# A nanobody against a transposase IS200-like domain

The starting design was a nanobody of 122 residues, modelled with all three of its binding loops against a transposase IS200-like domain-containing protein from Bacteroidota. Every structure and binding outcome here came from computation, and none was measured.

Target sequence: MSEKYKVRDQDGNYFITLTVIQWIDLFTRDRYIHIFEDSLNYCIKEKGLVVYAYVIMPSHIHMIVGTKNKPINDIIRDLKKYTSKSFIEAIKEPGESRTEWLLSTLSFFAKKSKRHTHYKVWKDGFHPKIMDRNRKIEATFNYIHYNPVAAGYVRNEHEWIHSSASAYIDGGQCPVEITKWFE

Starting nanobody: EVQLVESGGGLVQPGGSLTLSCAASGSNFDDYTMAWYRQAPGKKRELVAGILVFDIPFYMDSVKGRFTISRDNAKNSVYLQMNSLRAEDTAVYYCAAALDIKRLYRDAPDYWGQGTLVTVSS

A model of the two together, with the target as the first chain:
Amino acid sequence: MSEKYKVRDQDGNYFITLTVIQWIDLFTRDRYIHIFEDSLNYCIKEKGLVVYAYVIMPSHIHMIVGTKNKPINDIIRDLKKYTSKSFIEAIKEPGESRTEWLLSTLSFFAKKSKRHTHYKVWKDGFHPKIMDRNRKIEATFNYIHYNPVAAGYVRNEHEWIHSSASAYIDGGQCPVEITKWFE
Amino acid sequence: EVQLVESGGGLVQPGGSLTLSCAASGSNFDDYTMAWYRQAPGKKRELVAGILVFDIPFYMDSVKGRFTISRDNAKNSVYLQMNSLRAEDTAVYYCAAALDIKRLYRDAPDYWGQGTLVTVSS
């Protein structure tokens, strides 16, 4: 019997969700959105991350991801660690009216956690769902891109610029260097 | 063509639990996003929860944390585990299926079941 079972799991593609603690609407400001987008692009370029689709909602992010040669768990851990540090730095900069409340809240939940940080930004885990049926993946792409429409923020998916929707729907571009799953 | 048959409805006391089942027949079940709707007396039918083909669940705010949706593609079935039931959960519950999730959010799924009654009272 071959090792096909183990190799397939390592090469898998996943639907994942990253959620800000307490469902805080962090991503209502461009500074945090840009930090996250830039961090994704860094992981794509330097850590072998593959992003097929994404949406940045005010308090959470959905993505379809894969990896070229590193465990997806390690890539997502590094992404969460780096963005957490960058978000805290950005919260302390001028132009954030919620600074005291955010830092107090994130510090409180860090104390309730056994992590080695002064602040906790992300909920634990990333809730991966393996996407092992290529022909049926379109429903999950539609779910990701329709999220802002279902929430009432926009009327059409491509109007939400903080997602991959434009790259798939109208031949446009998005700030993240996605790999198209289908043309 | 898909046919959907719900079961598991009944009378339950407040704070109790109930599991609804929906058996699907016909076309390829695992191509569909499955959902539960409910219709209380005098109210419009409303989406409660759904589950995508890769077992990705989503919930409306009114039931989040109390209800759990799941699916079993080998049995062509979808389930709704309802915990901490309240009188306000009294409704006819409908199973629904759609190829396009947008149809679920627009309350226009491709297929409906006939419904099963859930009554929460002492």

Residues are numbered sequentially along each chain, without an antibody scheme. In the nanobody's CDR1, Asp30 and Asp31 formed salt bridges with the target's Arg133 and Lys136. CDR2 laid mostly hydrophobic side chains across target residues including Phe15, Met131, Ile137, Thr140 and Tyr143. CDR3 followed the target's helical surface from Asn142 to Ala150 and reached Glu157. Each step began from the best design so far, the parent sequence.

## The loops along the target's helices

The first step paired two CDR3 replacements, K102Y and R106W. The binder's Lys102 lay against target Tyr146 and made a salt bridge with Glu157, while its Arg106 only grazed Tyr146. The variant was predicted to bind worse and had no reliable pose. Losing the charge pair was a plausible cost, though the tryptophan may have contributed.

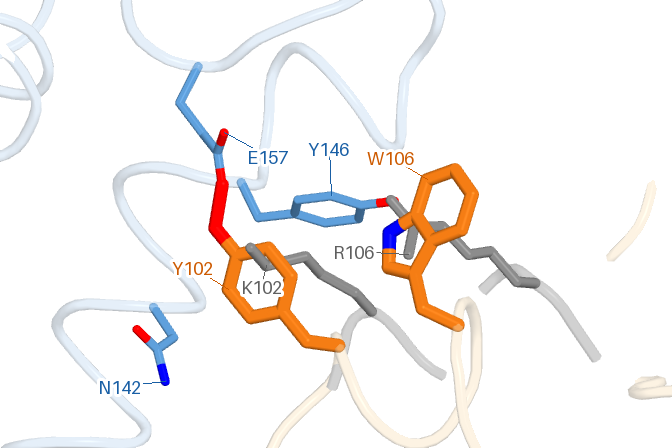
K102Y and R106W are shown near target Asn142, Tyr146 and Glu157, with old side chains gray, new ones orange and target residues blue. The close-ups each come from a single predicted structure, whose polar contacts are dashed; only those that persist from model to model count as bonds in the text.

Next came V53A in CDR2, where the valine rested on target Lys136. Predicted affinity fell, so the starting design remained the parent sequence. The variant could not be placed with confidence, but the smaller alanine may have given up useful packing.

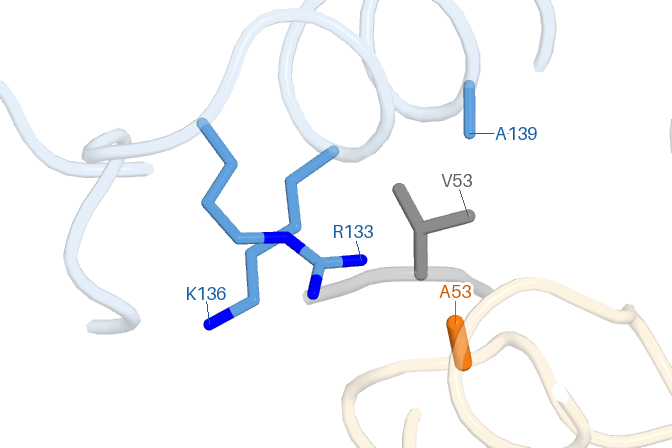
V53A is shown with target Arg133, Lys136 and Ala139.

D30Y and Y105F were then made together. Asp30 had paired with target Arg133, and Tyr105 had covered target Tyr146 and Ala150. This design was predicted to bind better and became the parent sequence. Phe105 kept both neighbours, while Tyr30 found no steady partner. CDR2 also shifted, with Asp55 trading a backbone hydrogen bond to target Lys129 for a salt bridge to Lys136. The hydroxyl at 105 and the charge at 30 both looked dispensable, but neither replacement could be credited alone.

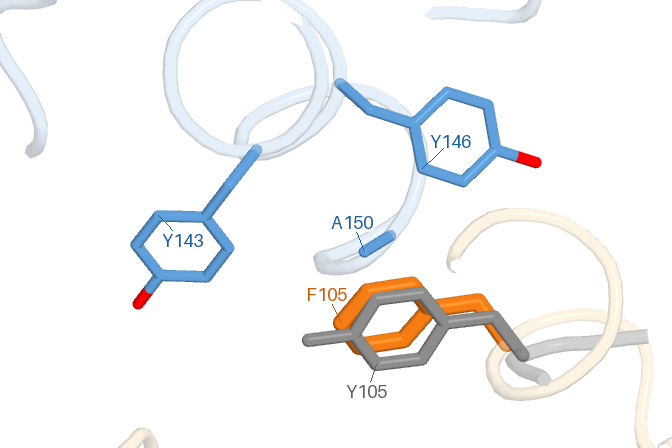
Y105F is shown with target Tyr143, Tyr146 and Ala150.

## Around the target's Tyr146 and the CDR2 contacts

The following step combined F105I and R106H. Phe105 sat against target Tyr146 and Ala150, and Arg106 now made a hydrogen bond to Tyr146. Predicted affinity fell sharply, and no dependable pose emerged. A branched isoleucine may have been a poor substitute for the flat ring, or histidine may have been too short to keep the hydrogen bond.

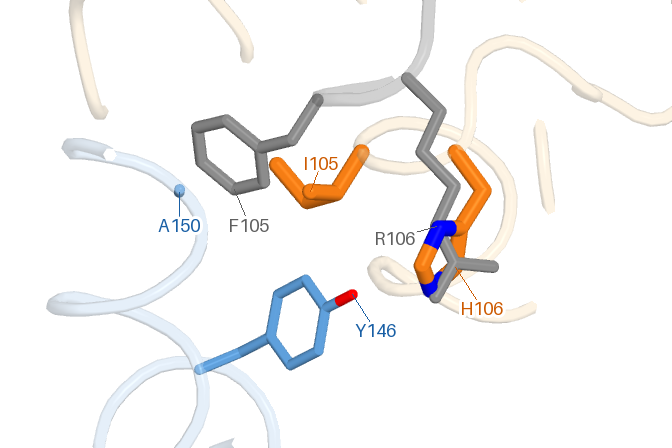
F105I and R106H are shown with target Tyr146 and Ala150.

K102R was tried alone, changing the lysine that touched target Tyr146 and paired with Glu157. The result was predicted to bind far worse, with no trustworthy structure to explain why. Keeping the positive charge was evidently not enough, perhaps because this loop could not accommodate arginine's larger tip.

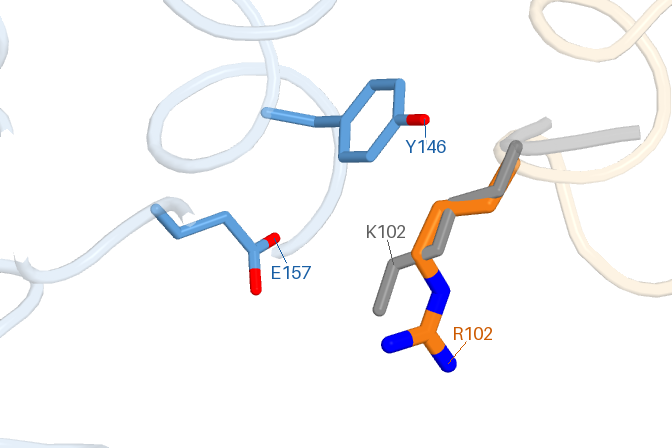
K102R is shown with target Tyr146 and Glu157.

Then K102R was joined by I56S. Lys102 still had the same partners, and Ile56 nestled among target Phe15, Lys129, Lys136 and Thr140. Predicted affinity fell relative to the parent sequence, and the pose was uncertain. A small polar serine would probably fill that site poorly, although the arginine alone could account for a loss.

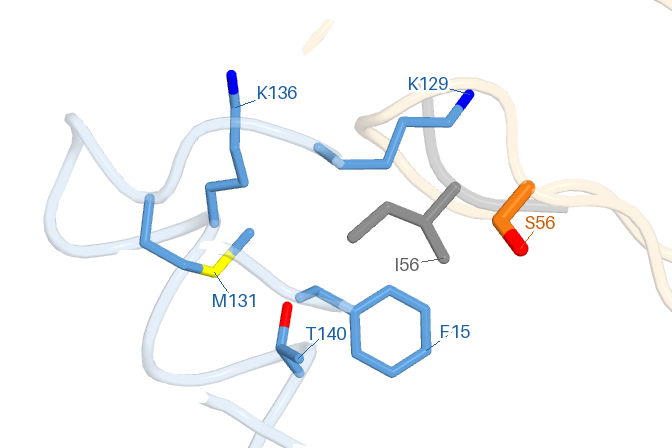
I56S is shown with target Phe15, Lys129, Met131, Lys136 and Thr140.

Another step coupled V53P with K102R. In this parent sequence Val53 leaned on target Arg135, while Lys102 met target Tyr146 and Glu157. This pair was predicted to bind worse. Its contacts could not be assigned reliably, so the effect of a proline in CDR2 stayed unclear.

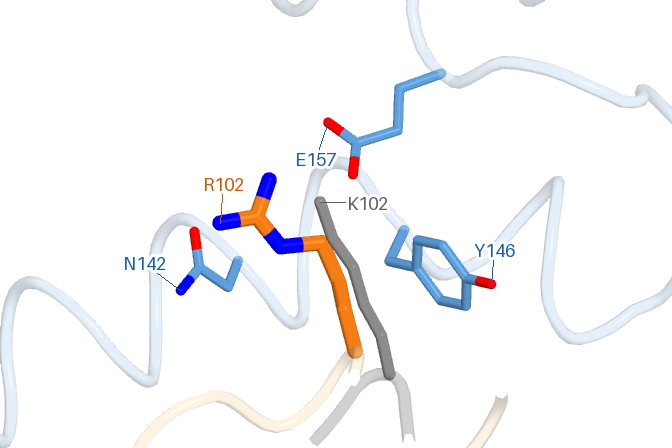
K102R is shown with target Asn142, Tyr146 and Glu157.

F105V and R106W came next, replacing the ring against target Tyr146 and Ala150 and the arginine hydrogen-bonded to Tyr146. There was a large fall in predicted affinity, and the parent sequence again stayed as it was. No convincing pose was found. As with isoleucine, the result suggested a need for a ring at 105, but position 106 had changed both times.

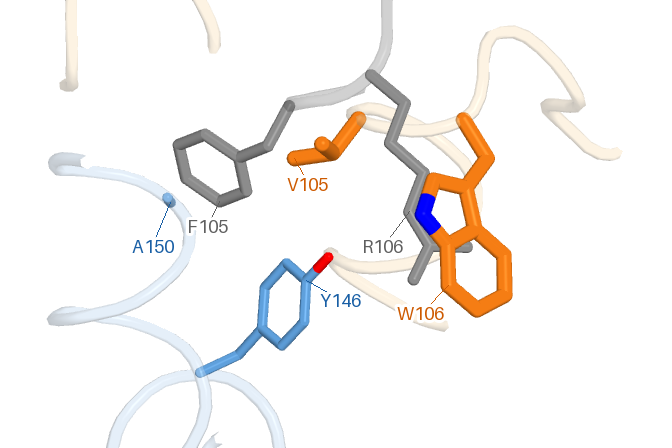
F105V and R106W are shown with target Tyr146 and Ala150.

The next step coupled I101P with K102R. Ile101 lay on target Tyr143, next to Lys102 with its contacts to target Tyr146 and Glu157. Predicted affinity rose greatly, and both replacements were carried forward. Pro101 touched target Ala139 as well as Tyr143, and Arg102 added target Asn142 while keeping Tyr146 and the salt bridge. In CDR2, Phe54 regained contacts with target Met131 and Ile137 that had lapsed in the previous parent sequence.

Only the proline separated this design from the K102R variant, so it was what turned a large predicted loss into a large predicted gain. Proline restricts the backbone, and it may have held CDR3 in a shape that suited arginine. Whether it would have helped beside lysine was not tested.

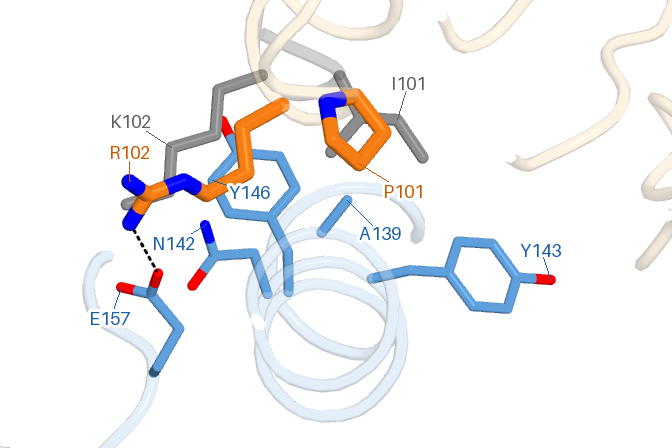
I101P and K102R are shown with target Ala139, Asn142, Tyr143, Tyr146 and Glu157.

## The target's Tyr143 and the edge of CDR1

F58L changed a CDR2 ring that rested against target Tyr143. The variant was predicted to bind far worse and was set aside. Leu58 made no lasting contact, and the loop rearranged, with Phe54 leaving target Arg133 and Ile137 for Phe15. Leucine probably lacked the reach and flat face needed to meet the tyrosine.

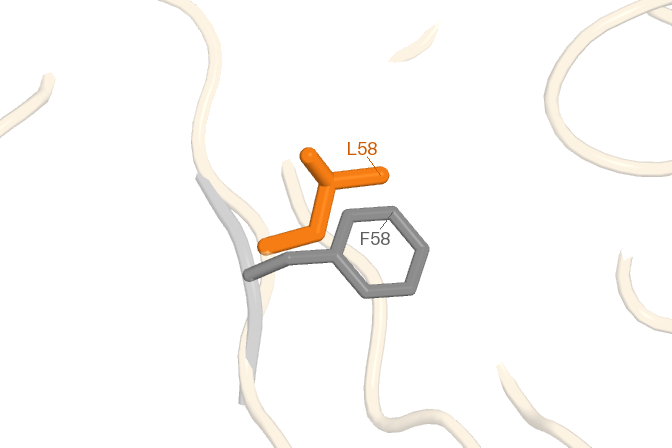
F58L is shown with the old binder laid onto the new pose and no target residue close enough to be drawn.

N28T changed a CDR1 asparagine that had no stable contact with the target. This design was predicted to bind better and became the parent sequence. Thr28 had no stable contact either, so the interface did not explain the gain. An effect on the loop's own shape was one possibility.

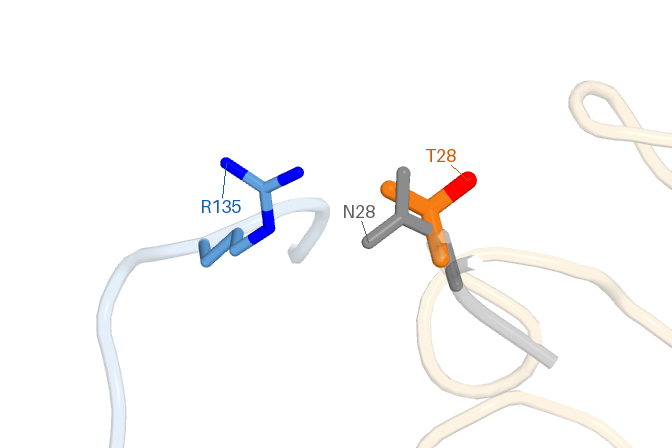
N28T is shown with target Arg135.

## The target's Glu157 and Phe15 regions

R102I replaced the arginine that lay along target Asn142 and Tyr146 and paired with Glu157. Predicted affinity fell steeply. Ile102 still touched Asn142 and Tyr146 but could not form the salt bridge, which pointed to the charge pair as the important loss.

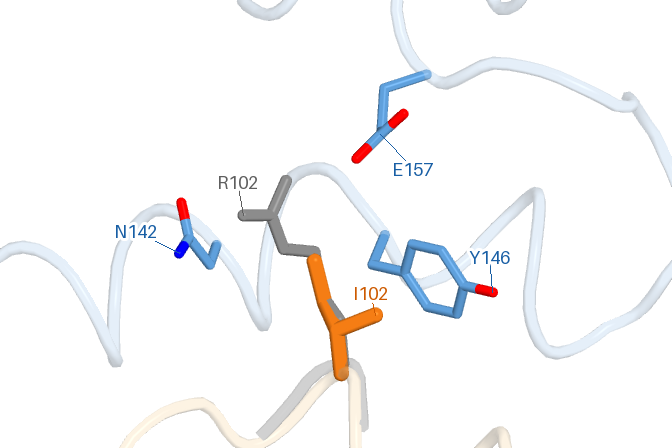
R102I is shown with target Asn142, Tyr146 and Glu157.

In CDR2, I56Y replaced a side chain seated among target Phe15, Lys129 and Thr140. This variant was predicted to bind much worse. Tyr56 kept Phe15 but exchanged the other two for target His62 and Tyr143, and the binder's Leu52 also lost target Thr140. The larger ring seemed to fit the isoleucine's site poorly and to disturb its neighbours.

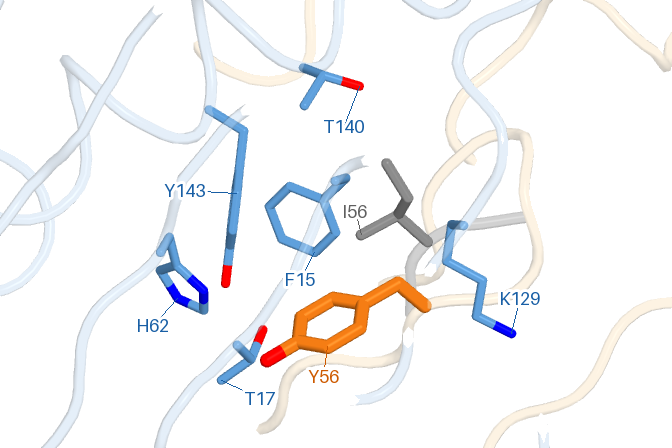
I56Y is shown with target Phe15, Thr17, His62, Lys129, Thr140 and Tyr143.

R102L returned to the arginine that contacted target Asn142, Tyr146 and Glu157. A large fall in predicted affinity followed. Leucine kept the first two contacts without the salt bridge, and the binder's Pro101 came away from target Tyr143. With two differently shaped aliphatic residues faring alike, the missing charge became the likelier explanation.

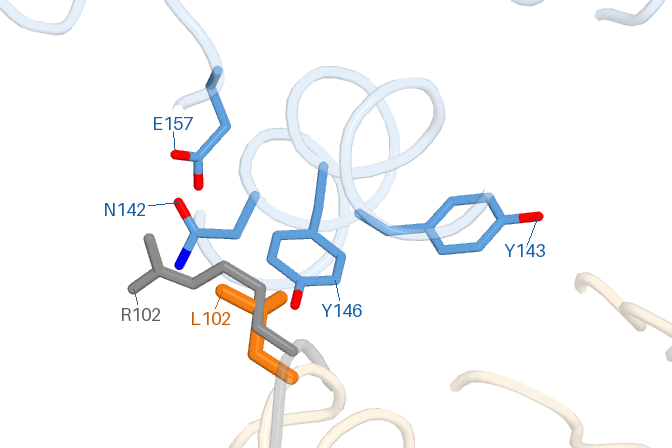
R102L is shown with target Asn142, Tyr143, Tyr146 and Glu157.

L99W was then combined with R102I. Leu99 only brushed target Ala139, while Arg102 held target Asn142, Tyr146 and Glu157. The combination was predicted to bind far worse. Trp99 lay against target Arg135 and made a backbone hydrogen bond with it, and Ile102 again kept only Asn142 and Tyr146. The added contacts apparently could not make up for the salt bridge.

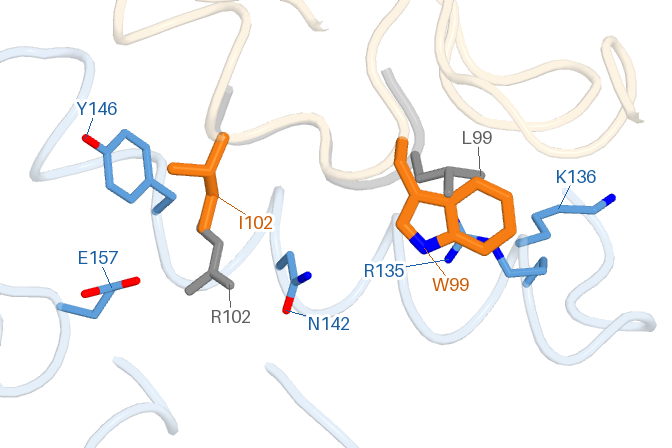
L99W and R102I are shown with target Arg135, Lys136, Asn142, Tyr146 and Glu157.

F54V and F105L changed rings in two different loops. Phe54 covered target Met131, Arg133 and Ile137, and Phe105 covered target Tyr143, Tyr146 and Ala150. Predicted affinity fell a long way, and the parent sequence was kept. No reliable pose was obtained. Both smaller side chains probably buried less surface, but their shares of the loss could not be separated.

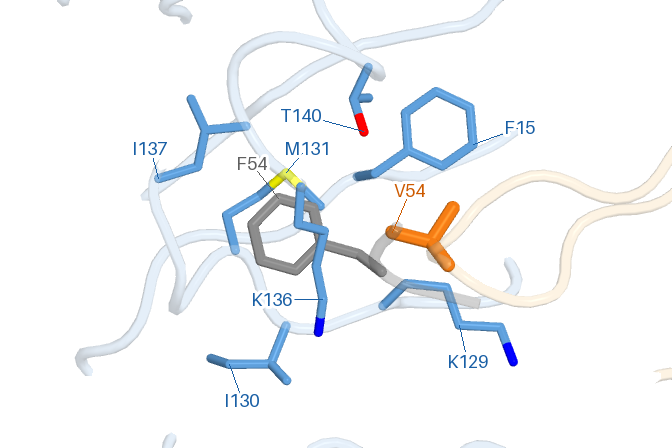
F54V is shown with target Phe15, Lys129, Ile130, Met131, Lys136, Ile137 and Thr140.

## The whole interface

The best design of the series carried N28T, D30Y, I101P, K102R and Y105F. It was predicted to bind far better than the start, and its interface was modelled with confidence.

Final nanobody: EVQLVESGGGLVQPGGSLTLSCAASGSTFYDYTMAWYRQAPGKKRELVAGILVFDIPFYMDSVKGRFTISRDNAKNSVYLQMNSLRAEDTAVYYCAAALDPRRLFRDAPDYWGQGTLVTVSS

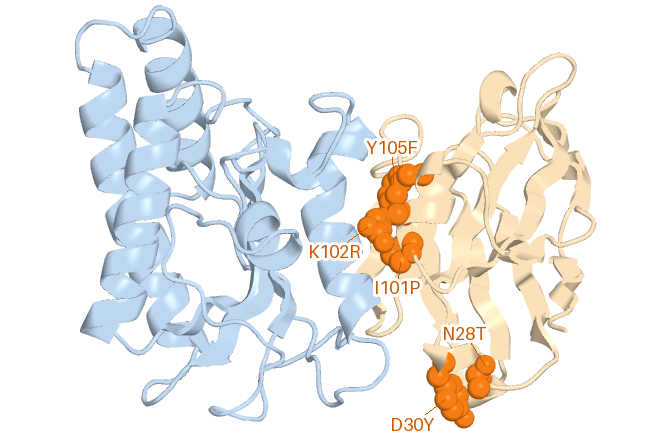
The whole final complex is shown with the target pale blue, the binder pale orange and the side chains that differ from the start as orange spheres.

In CDR3, the predictions favored a positive charge at 102 reaching target Glu157, best supplied by arginine with proline at 101. They also favored phenylalanine at 105 over target Tyr143, Tyr146 and Ala150, although that evidence came from paired replacements.

In CDR2, they favored an aromatic ring at 58 against target Tyr143, a medium-sized hydrophobic residue at 56 beside target Phe15, and valine over alanine at 53. Less certainly, they favored a ring at 54 against target Met131 and Ile137. In CDR1, threonine was preferred at 28, while Asp31, never varied, ended up paired with target Arg135.

The choices to avoid, by these predictions, were an uncharged residue at 102, arginine there without the neighbouring proline, a bulky tyrosine at 56, and smaller aliphatic side chains in place of the interface's phenylalanines.